# Refining a nanobody against a bacterial DUF4365 domain-containing protein

This site on a bacterial DUF4365 domain-containing protein mixes exposed aromatic and aliphatic side chains with polar groups and charges. A binder has to cover the greasy surfaces while giving the polar groups it buries a substitute for water.

Target sequence: MFKNVSSKQKGSVIENRAVELITLGSDGQLTCYLPQSDDDGIDIIVNKKGHFQSLYLQVKSRFALNGNQFIQNVGISTFSSHESFYLLFFYFNTRTLEIECVWLIPSMEFEQLAYLKKAGATYKEFYRFSANPYSDNNQWSKFRYDKTALGNKLLSLLP

Starting nanobody: QVQLQESGGGLVQAGGSLRLSCAAAGRTSGIVVIGWFRQAPGKEREFVGTMYWSDSSTYYADSVKGRFIISRDNAKNTVYLQMNSLKPEDTAVYYCAANVFLRREGRLEDYWGQGTQVTVSS

In silico complex, binder last:
């Protein structure tokens, strides 16, 4: 399904849904800044009104599982282990047109837990994330949230 | 990568006004928030107010609300702090700061100016 939807269009869909979930889920206390980009990456800066500090979210999504696993690669060149940097993964269900679940992962925890795939002949070094979105018993389960909880969780990270 | 320079400080009598400037140079395209802070002798640096770059919305500490106004030049590389109805307790070194997204590095960084002295005499 969606054979004519490009990667760029999928990215735009996810970007719009992320802004919706963050804005409404925080009851308007968070705002999103979307930096201009020449690549296909999705970057969201989250601000809390009246605060100087922000959070940086690198956003990735998948519209299908591989078997029962949500799999996501994160390139080393765009990754920084830092207290203000989080990864936000969306599992998008194409049948329902809904976000099935999200993972919000501190970059410092991701660096420690993710499988590091060394560079090969046709690819650069990357981190690999793999999780069954319906299991509560893997190393990533504590970072998984219902889409409606995302905004409030992000708000709690900007006291 | 981003340089901030404050100016416009000085000596002023209570009830008077001053306008501080913060000139930003370098890789300014990633600025997310500009903030004004101040530090009085023997005290911790305290928040004064912010301007969010995307929509120019502003927020202020309660101690300055209604008296201080943050604005920016249409050229967009200079931010101002208009300080009205100044009180002796406003005496401090005033700093501008920027929270900047460094896209190549994939992170947010803070940059600070060197500060400008404001002295309010009674």

All structures and binding outcomes here are computational estimates, and none has been measured. Residues are numbered sequentially along each chain, without an antibody numbering scheme.

At the start, the nanobody's three binding loops (CDR1 to CDR3) and framework residue F37 gather around target F52. Each round is built on the current lead, the best design so far, and compared with it.

Round 1. The CDR2 changes Y52Q and D55E increase predicted affinity. Binder Y52 lay against target N47 and hydrogen-bonded to the backbone of target K48, G50 and H51. The glutamine instead bonds to target T31 and N47 and rests on target Y33. Position 55 goes from no stable contact to grazing target T31. An amide, which both donates and accepts hydrogen bonds, plausibly suits these polar partners, although neither change is tested alone. Both carry forward.

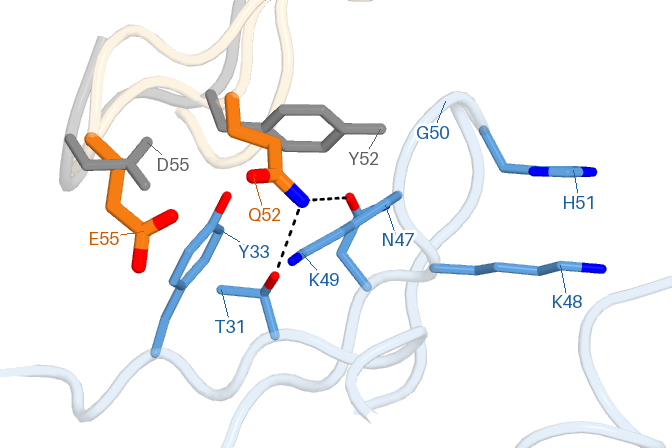
Y52Q and D55E near target T31, Y33 and N47, with old side chains gray, new ones orange and target residues blue. Dashes in these pictures mark polar contacts in a single prediction; the description keeps to bonds found in a majority of the models.

Round 2. With Y59T in CDR2 and D110E in CDR3, the design ranks far lower. Threonine gives up the tyrosine's packing against target K49 and G50, while glutamate stays on target F52 but loses the aspartate's hydrogen bond to target Q53. The nanobody shifts, and new contacts, including a salt bridge from binder E55 to target K49, apparently fail to compensate. Either change could be responsible.

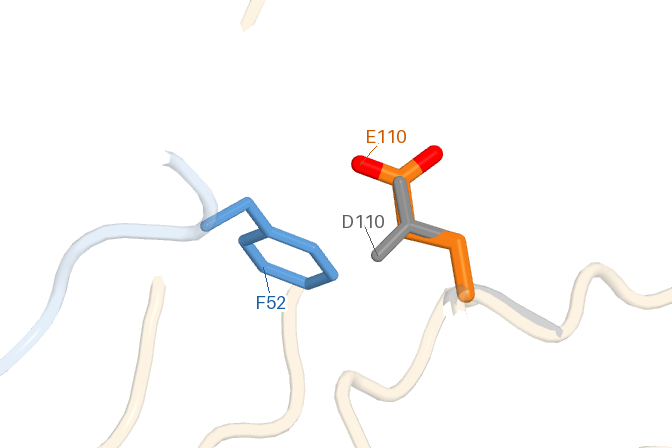
D110E beside target F52, with the old binder superimposed on the new pose.

Round 3. R103S in CDR3 sharply decreases predicted affinity. The arginine forms salt bridges in the starting design, but in the current lead it only skims target Q36, S37, D38 and D43. The serine variant cannot be placed reliably on the target. Such light contacts hardly explain the loss, though a positive charge may help near these aspartates even at a distance.

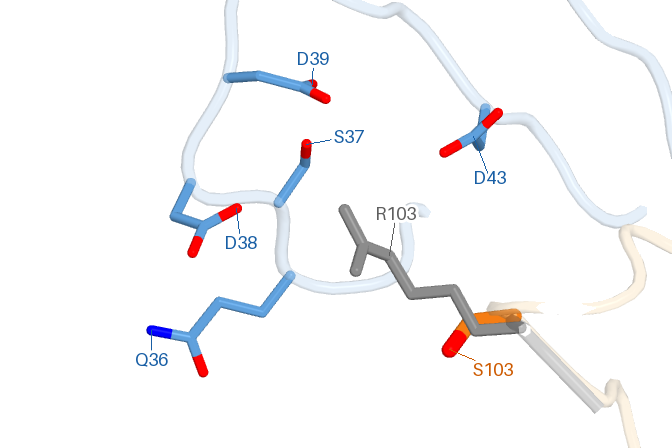
R103S laid onto the earlier pose, near target Q36, S37, D38, D39 and D43.

Round 4. Pairing A98D with R103Y, both in CDR3, gives a much poorer predicted binder. Binder A98 sits at the fringe of target F52, and R103 beside the acidic loop that holds target D38. The variant has no dependable pose. Adding a negative charge while removing a positive one may be unfavorable here, but the effects cannot be separated.

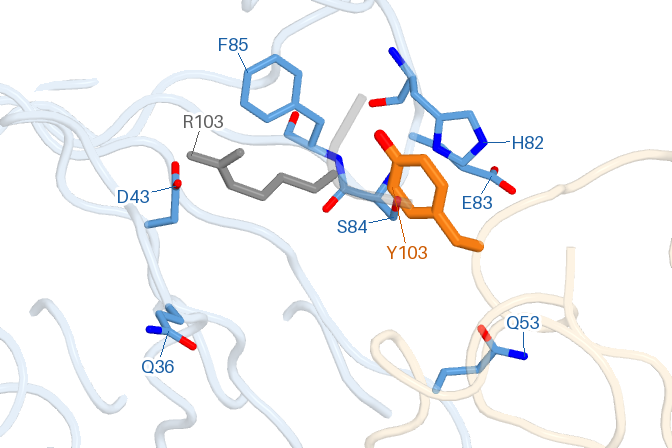
R103Y laid onto the earlier pose, with target Q36, D43, H82 and F85.

Round 5. S54F in the binder's CDR2 is expected to enhance affinity. Both serine and phenylalanine lie against target Y33, and nearby binder Q52 now gains packing against target T31. The ring probably offers the tyrosine a broader nonpolar surface than a small hydroxyl side chain can. This change joins the current lead.

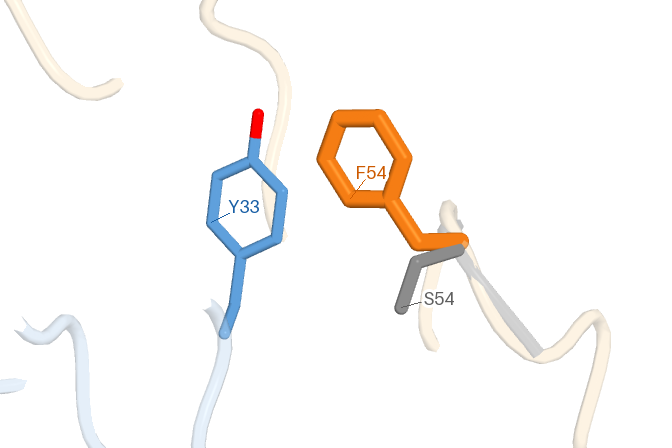
Binder S54F next to target Y33.

Round 6. For E105D and L108Y in CDR3, the predicted effect is strongly negative. In the lead, the backbone of E105 bonds to target S80, while L108 nestles among target I45, S54, L55, Y56 and S84. No trustworthy arrangement emerges for the variant. Tyrosine may be too bulky for the leucine's place, though this pair does not isolate it.

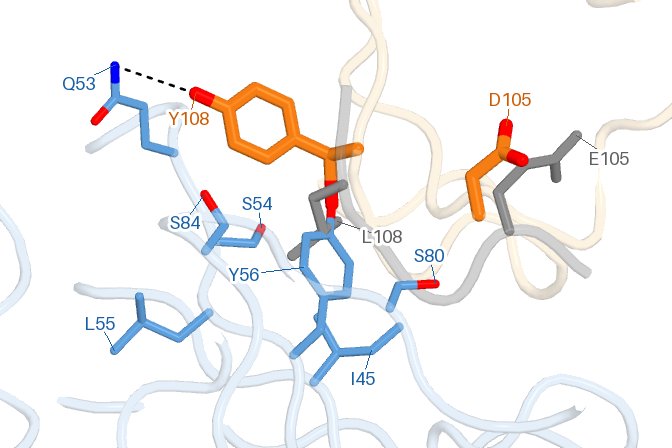
L108Y and E105D with target I45, L55, Y56, S80 and S84.

Round 7. Combining V33Q in CDR1 with E55H in CDR2 greatly decreases predicted affinity. The valine rests against target N47 and F52, whereas the glutamate only brushes target T31. The variant's placement is uncertain, so its contacts are unknown. A longer, polar side chain may fit badly beside target F52, but the histidine could also contribute.

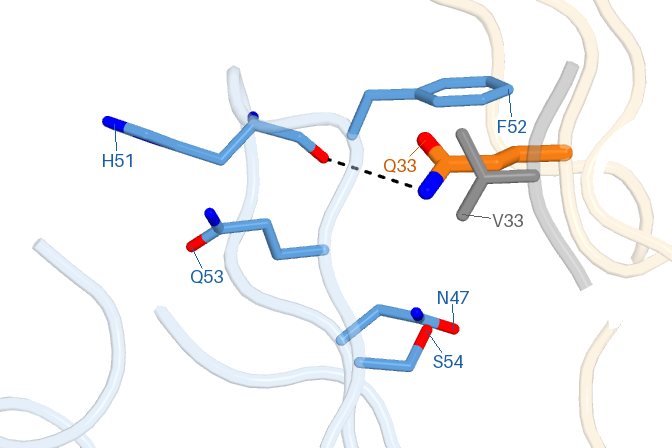
V33Q with target N47, H51, F52 and Q53.

Round 8. I34T in CDR1 and R103N in CDR3 together rank far lower. Both original residues make only glancing contact, I34 with target F52 and R103 with target Q36, S37 and D38. As with the other replacements of R103, no reliable pose results. That pattern suggests its charge or reach matters, without clearing I34T.

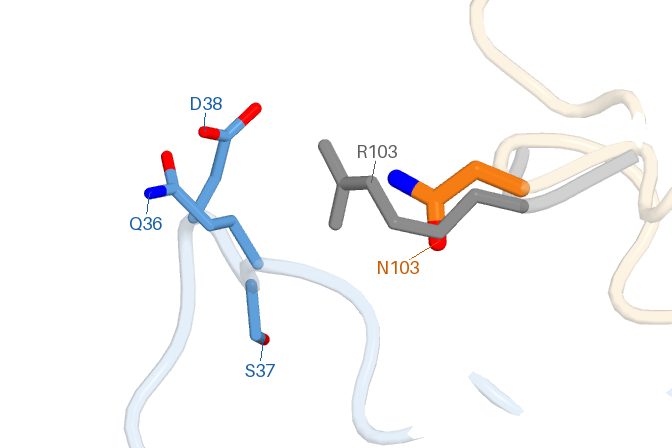
R103N laid onto the earlier pose, beside target Q36, S37 and D38.

Round 9. G35A in CDR1 leaves predicted affinity about the same. Alanine reaches target F52, which glycine scarcely met, but binder T50 loses its contact with that ring. One small packing contact seems to be traded for another, and the current lead keeps glycine.

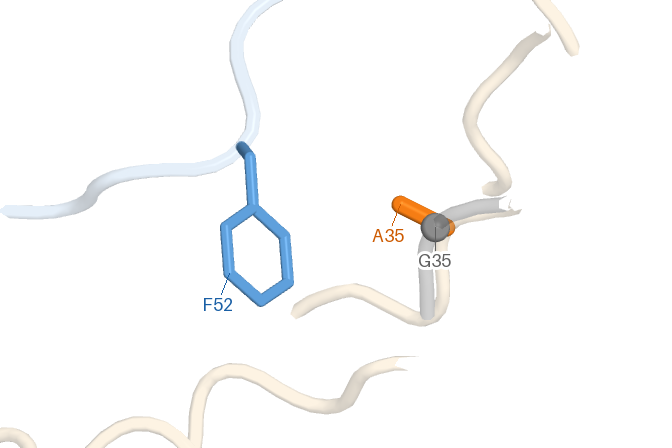
G35A beside target F52.

Round 10. V33I in CDR1 plus F101L in CDR3 is expected to reduce affinity greatly. Each keeps its partners: target N47 and F52 for position 33, and target P35, I45 and Y56 for position 101. Elsewhere, binder T50 leaves target F52, and hydrogen bonds disappear from binder N99 to the target S54 backbone and from binder D110 to target Q53. Even conservative changes in shape may therefore unsettle their neighbors.

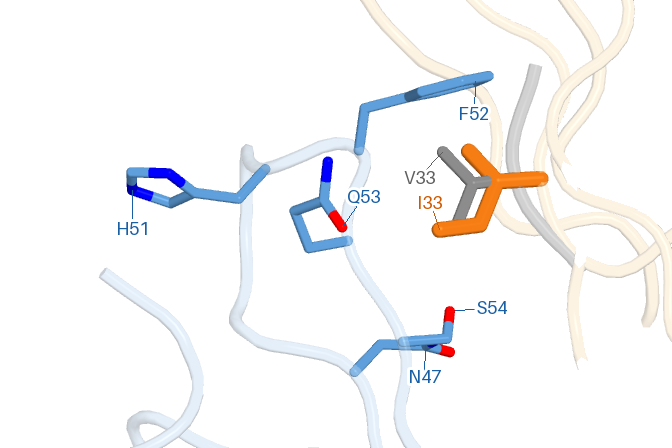
V33I with target N47, F52, Q53 and S54.

Round 11. Making G35S in CDR1 and D110V in CDR3 yields a far poorer predicted binder. Both new residues lie against target F52, but the valine side chain cannot hydrogen-bond to target Q53 as aspartate did. Binder N99 switches its backbone partner from target S54 to F52, and binder V33 and T50 lose some packing. The disturbed hydrogen bonds are a plausible cost, with the share of each change unknown.

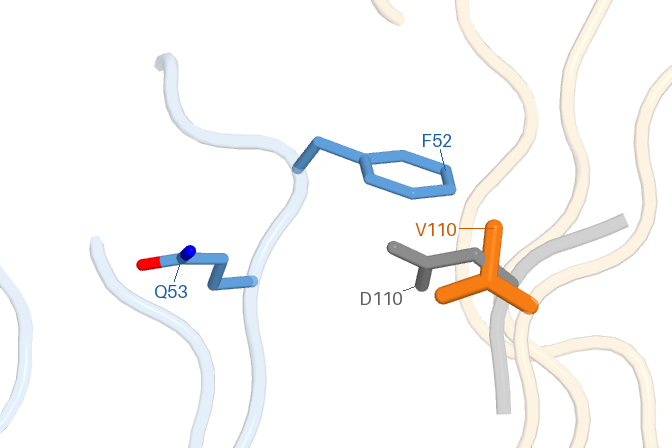
D110V beside target F52 and Q53.

Round 12. Predicted affinity decreases with L108F in CDR3. Phenylalanine meets the same target residues as leucine, but its backbone no longer bonds to target S84. Binder N99 also loses its bond to the target S54 backbone, and binder V33 leaves target N47. The rigid ring probably seats the loop less well, despite being suitably hydrophobic.

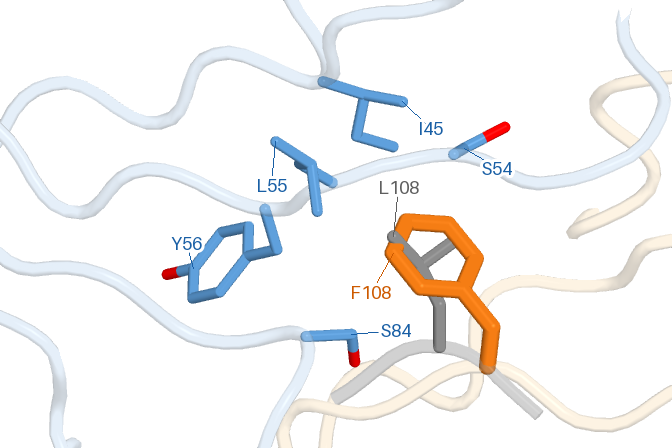
L108F among target I45, S54, L55, Y56 and S84.

Round 13. Q52D in CDR2 has a large negative predicted effect. Glutamine bonds to target T31 and N47, while the aspartate variant finds no convincing position on the target. Aspartate is shorter, charged and unable to donate a side-chain hydrogen bond, any of which could make it a poor match for these neutral partners.

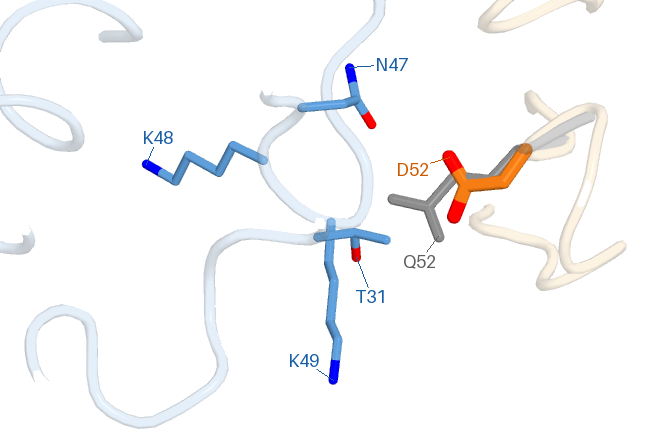
Q52D laid onto the earlier pose, near target T31, N47, K48 and K49.

Round 14. With G106R and D110S in CDR3, the design ranks higher. Glycine only grazed target Y56, S80 and F85. Arginine lies along these and target T78, hydrogen-bonds to target Y56, and forms salt bridges with target D39 and D43. Serine preserves the aspartate's packing against target F52 and its bond to target Q53. Matching a long cation to an aromatic, acidic patch is a plausible benefit, but the gain belongs to the pair, and both enter the current lead.

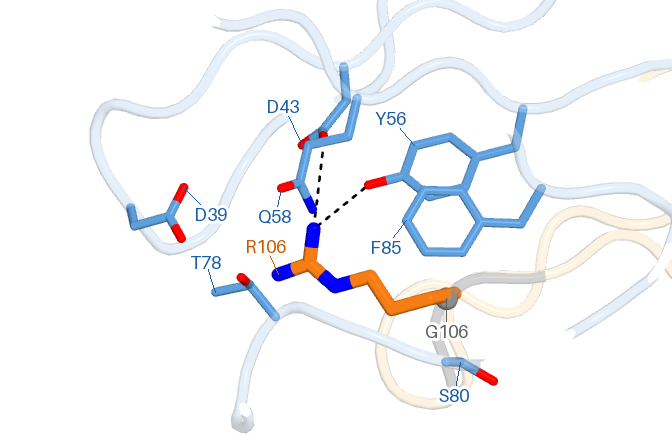
G106R with target D39, D43, Y56, T78, S80 and F85.

Round 15. N99F in CDR3 is expected to reduce affinity severely. Asparagine bonds to both the backbone and the side chain of target S54. Phenylalanine touches target F52, Q53 and S54 but can make neither bond, and binder S110 also loses its bond to target Q53. The ring likely covers polar groups without satisfying them.

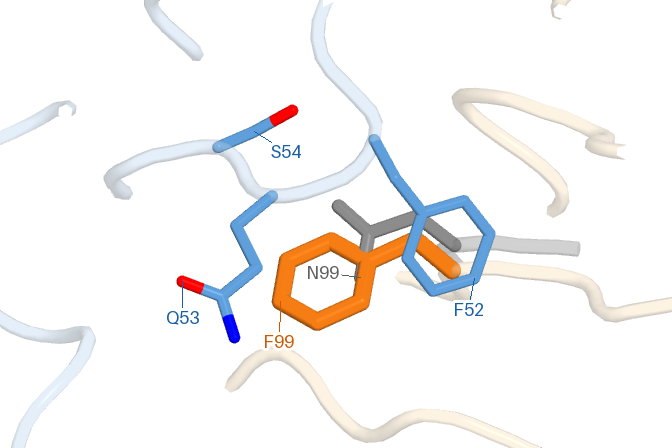
N99F beside target F52, Q53 and S54.

Round 16. Q52K in CDR2 makes a poorer predicted binder. Lysine retains a hydrogen bond to target T31 but loses the packing there and the bond to target N47. A new bond from binder N99 to target Q53 apparently does not make up for this. Lysine's amine only donates hydrogen bonds, so it may link the two partners less well than an amide.

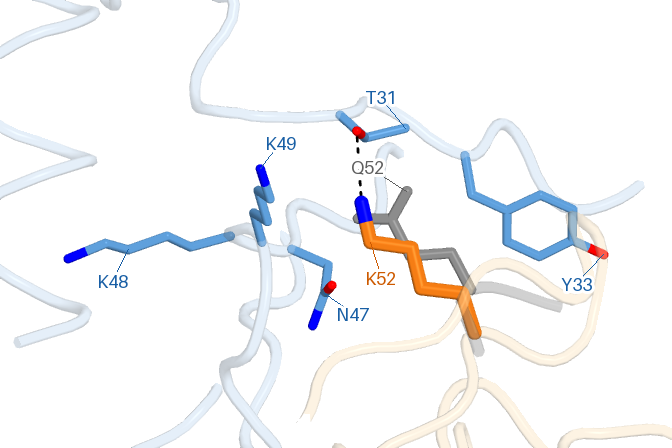
Q52K near target T31, Y33 and N47.

Round 17. When Q52S and Y59I are combined in CDR2, predicted affinity decreases steeply. Serine keeps the bond to target N47 but lets go of target T31, which binder E55 takes up. Isoleucine sits against target G50 and H51, where tyrosine covered K49 and G50. Shorter reach at either position may be the cause, and packing by binder V33 and N99 also diminishes.

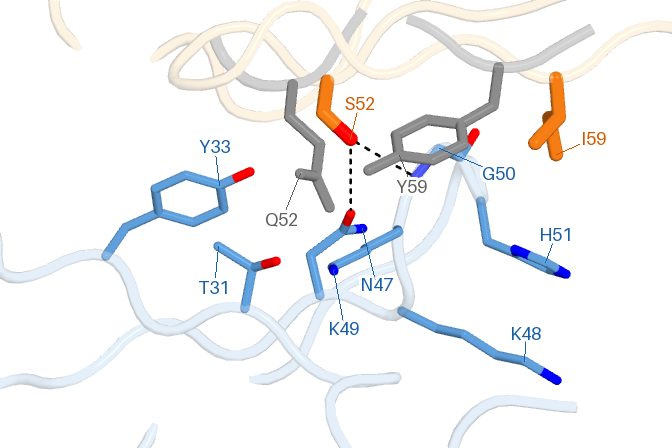
Q52S and Y59I with target T31, N47, K49, G50 and H51.

Round 18. L108Y in CDR3, now on its own, ranks far lower. Tyrosine still meets target I45, S54 and Y56, but loses the leucine's packing against target L55 and S84 and its backbone bond to the latter. Together with L108F, this suggests that the space suits a branched aliphatic side chain better than an aromatic ring.

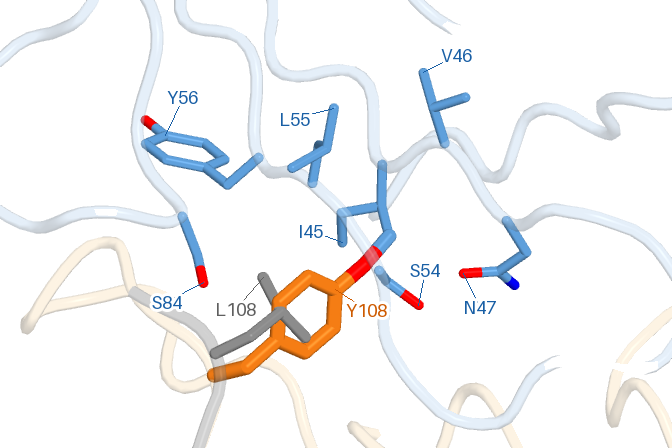
L108Y among target I45, S54, L55, Y56 and S84.

The best design overall is the lead from round 14, carrying Y52Q, S54F, D55E, G106R and D110S. It ranks far above the start, and its interface is predicted with confidence.

Final nanobody: QVQLQESGGGLVQAGGSLRLSCAAAGRTSGIVVIGWFRQAPGKEREFVGTMQWFESSTYYADSVKGRFIISRDNAKNTVYLQMNSLKPEDTAVYYCAANVFLRRERRLESYWGQGTQVTVSS

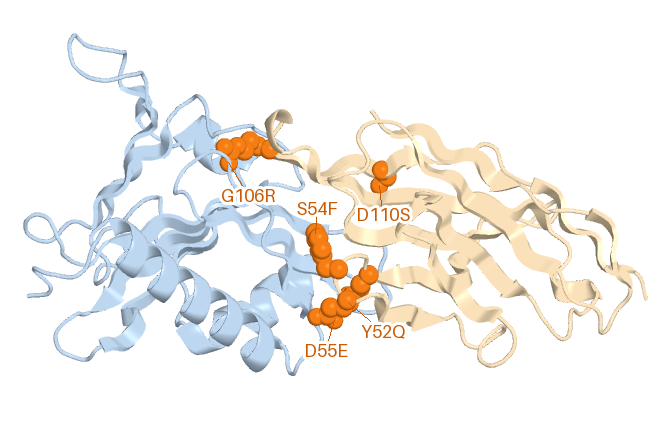
The final complex, with the target pale blue, the binder pale orange and side chains that differ from the start as orange spheres.

The predictions favor a binder that surrounds target F52 closely, using V33, F37, T50 and A97, and covers target I45 and Y56 with F101 and L108. Shape appears to count as much as hydrophobicity: phenylalanine is favored at binder position 54, facing target Y33, whereas leucine is preferred to either aromatic tried at 108.

Around this core, they favor neutral amides at binder positions 52 and 99, with glutamine linking target T31 and N47 and asparagine holding target S54. The leading designs have a short polar residue at 110 that bonds to target Q53, and arginines at 103 and 106 facing the acidic patch of target D38, D39 and D43.

The predictions argue against removing binder R103, placing a charge at 52, or putting a ring at 99 or 108. Binder V33, Y59 and F101 also look worth keeping, though that evidence comes only from paired changes.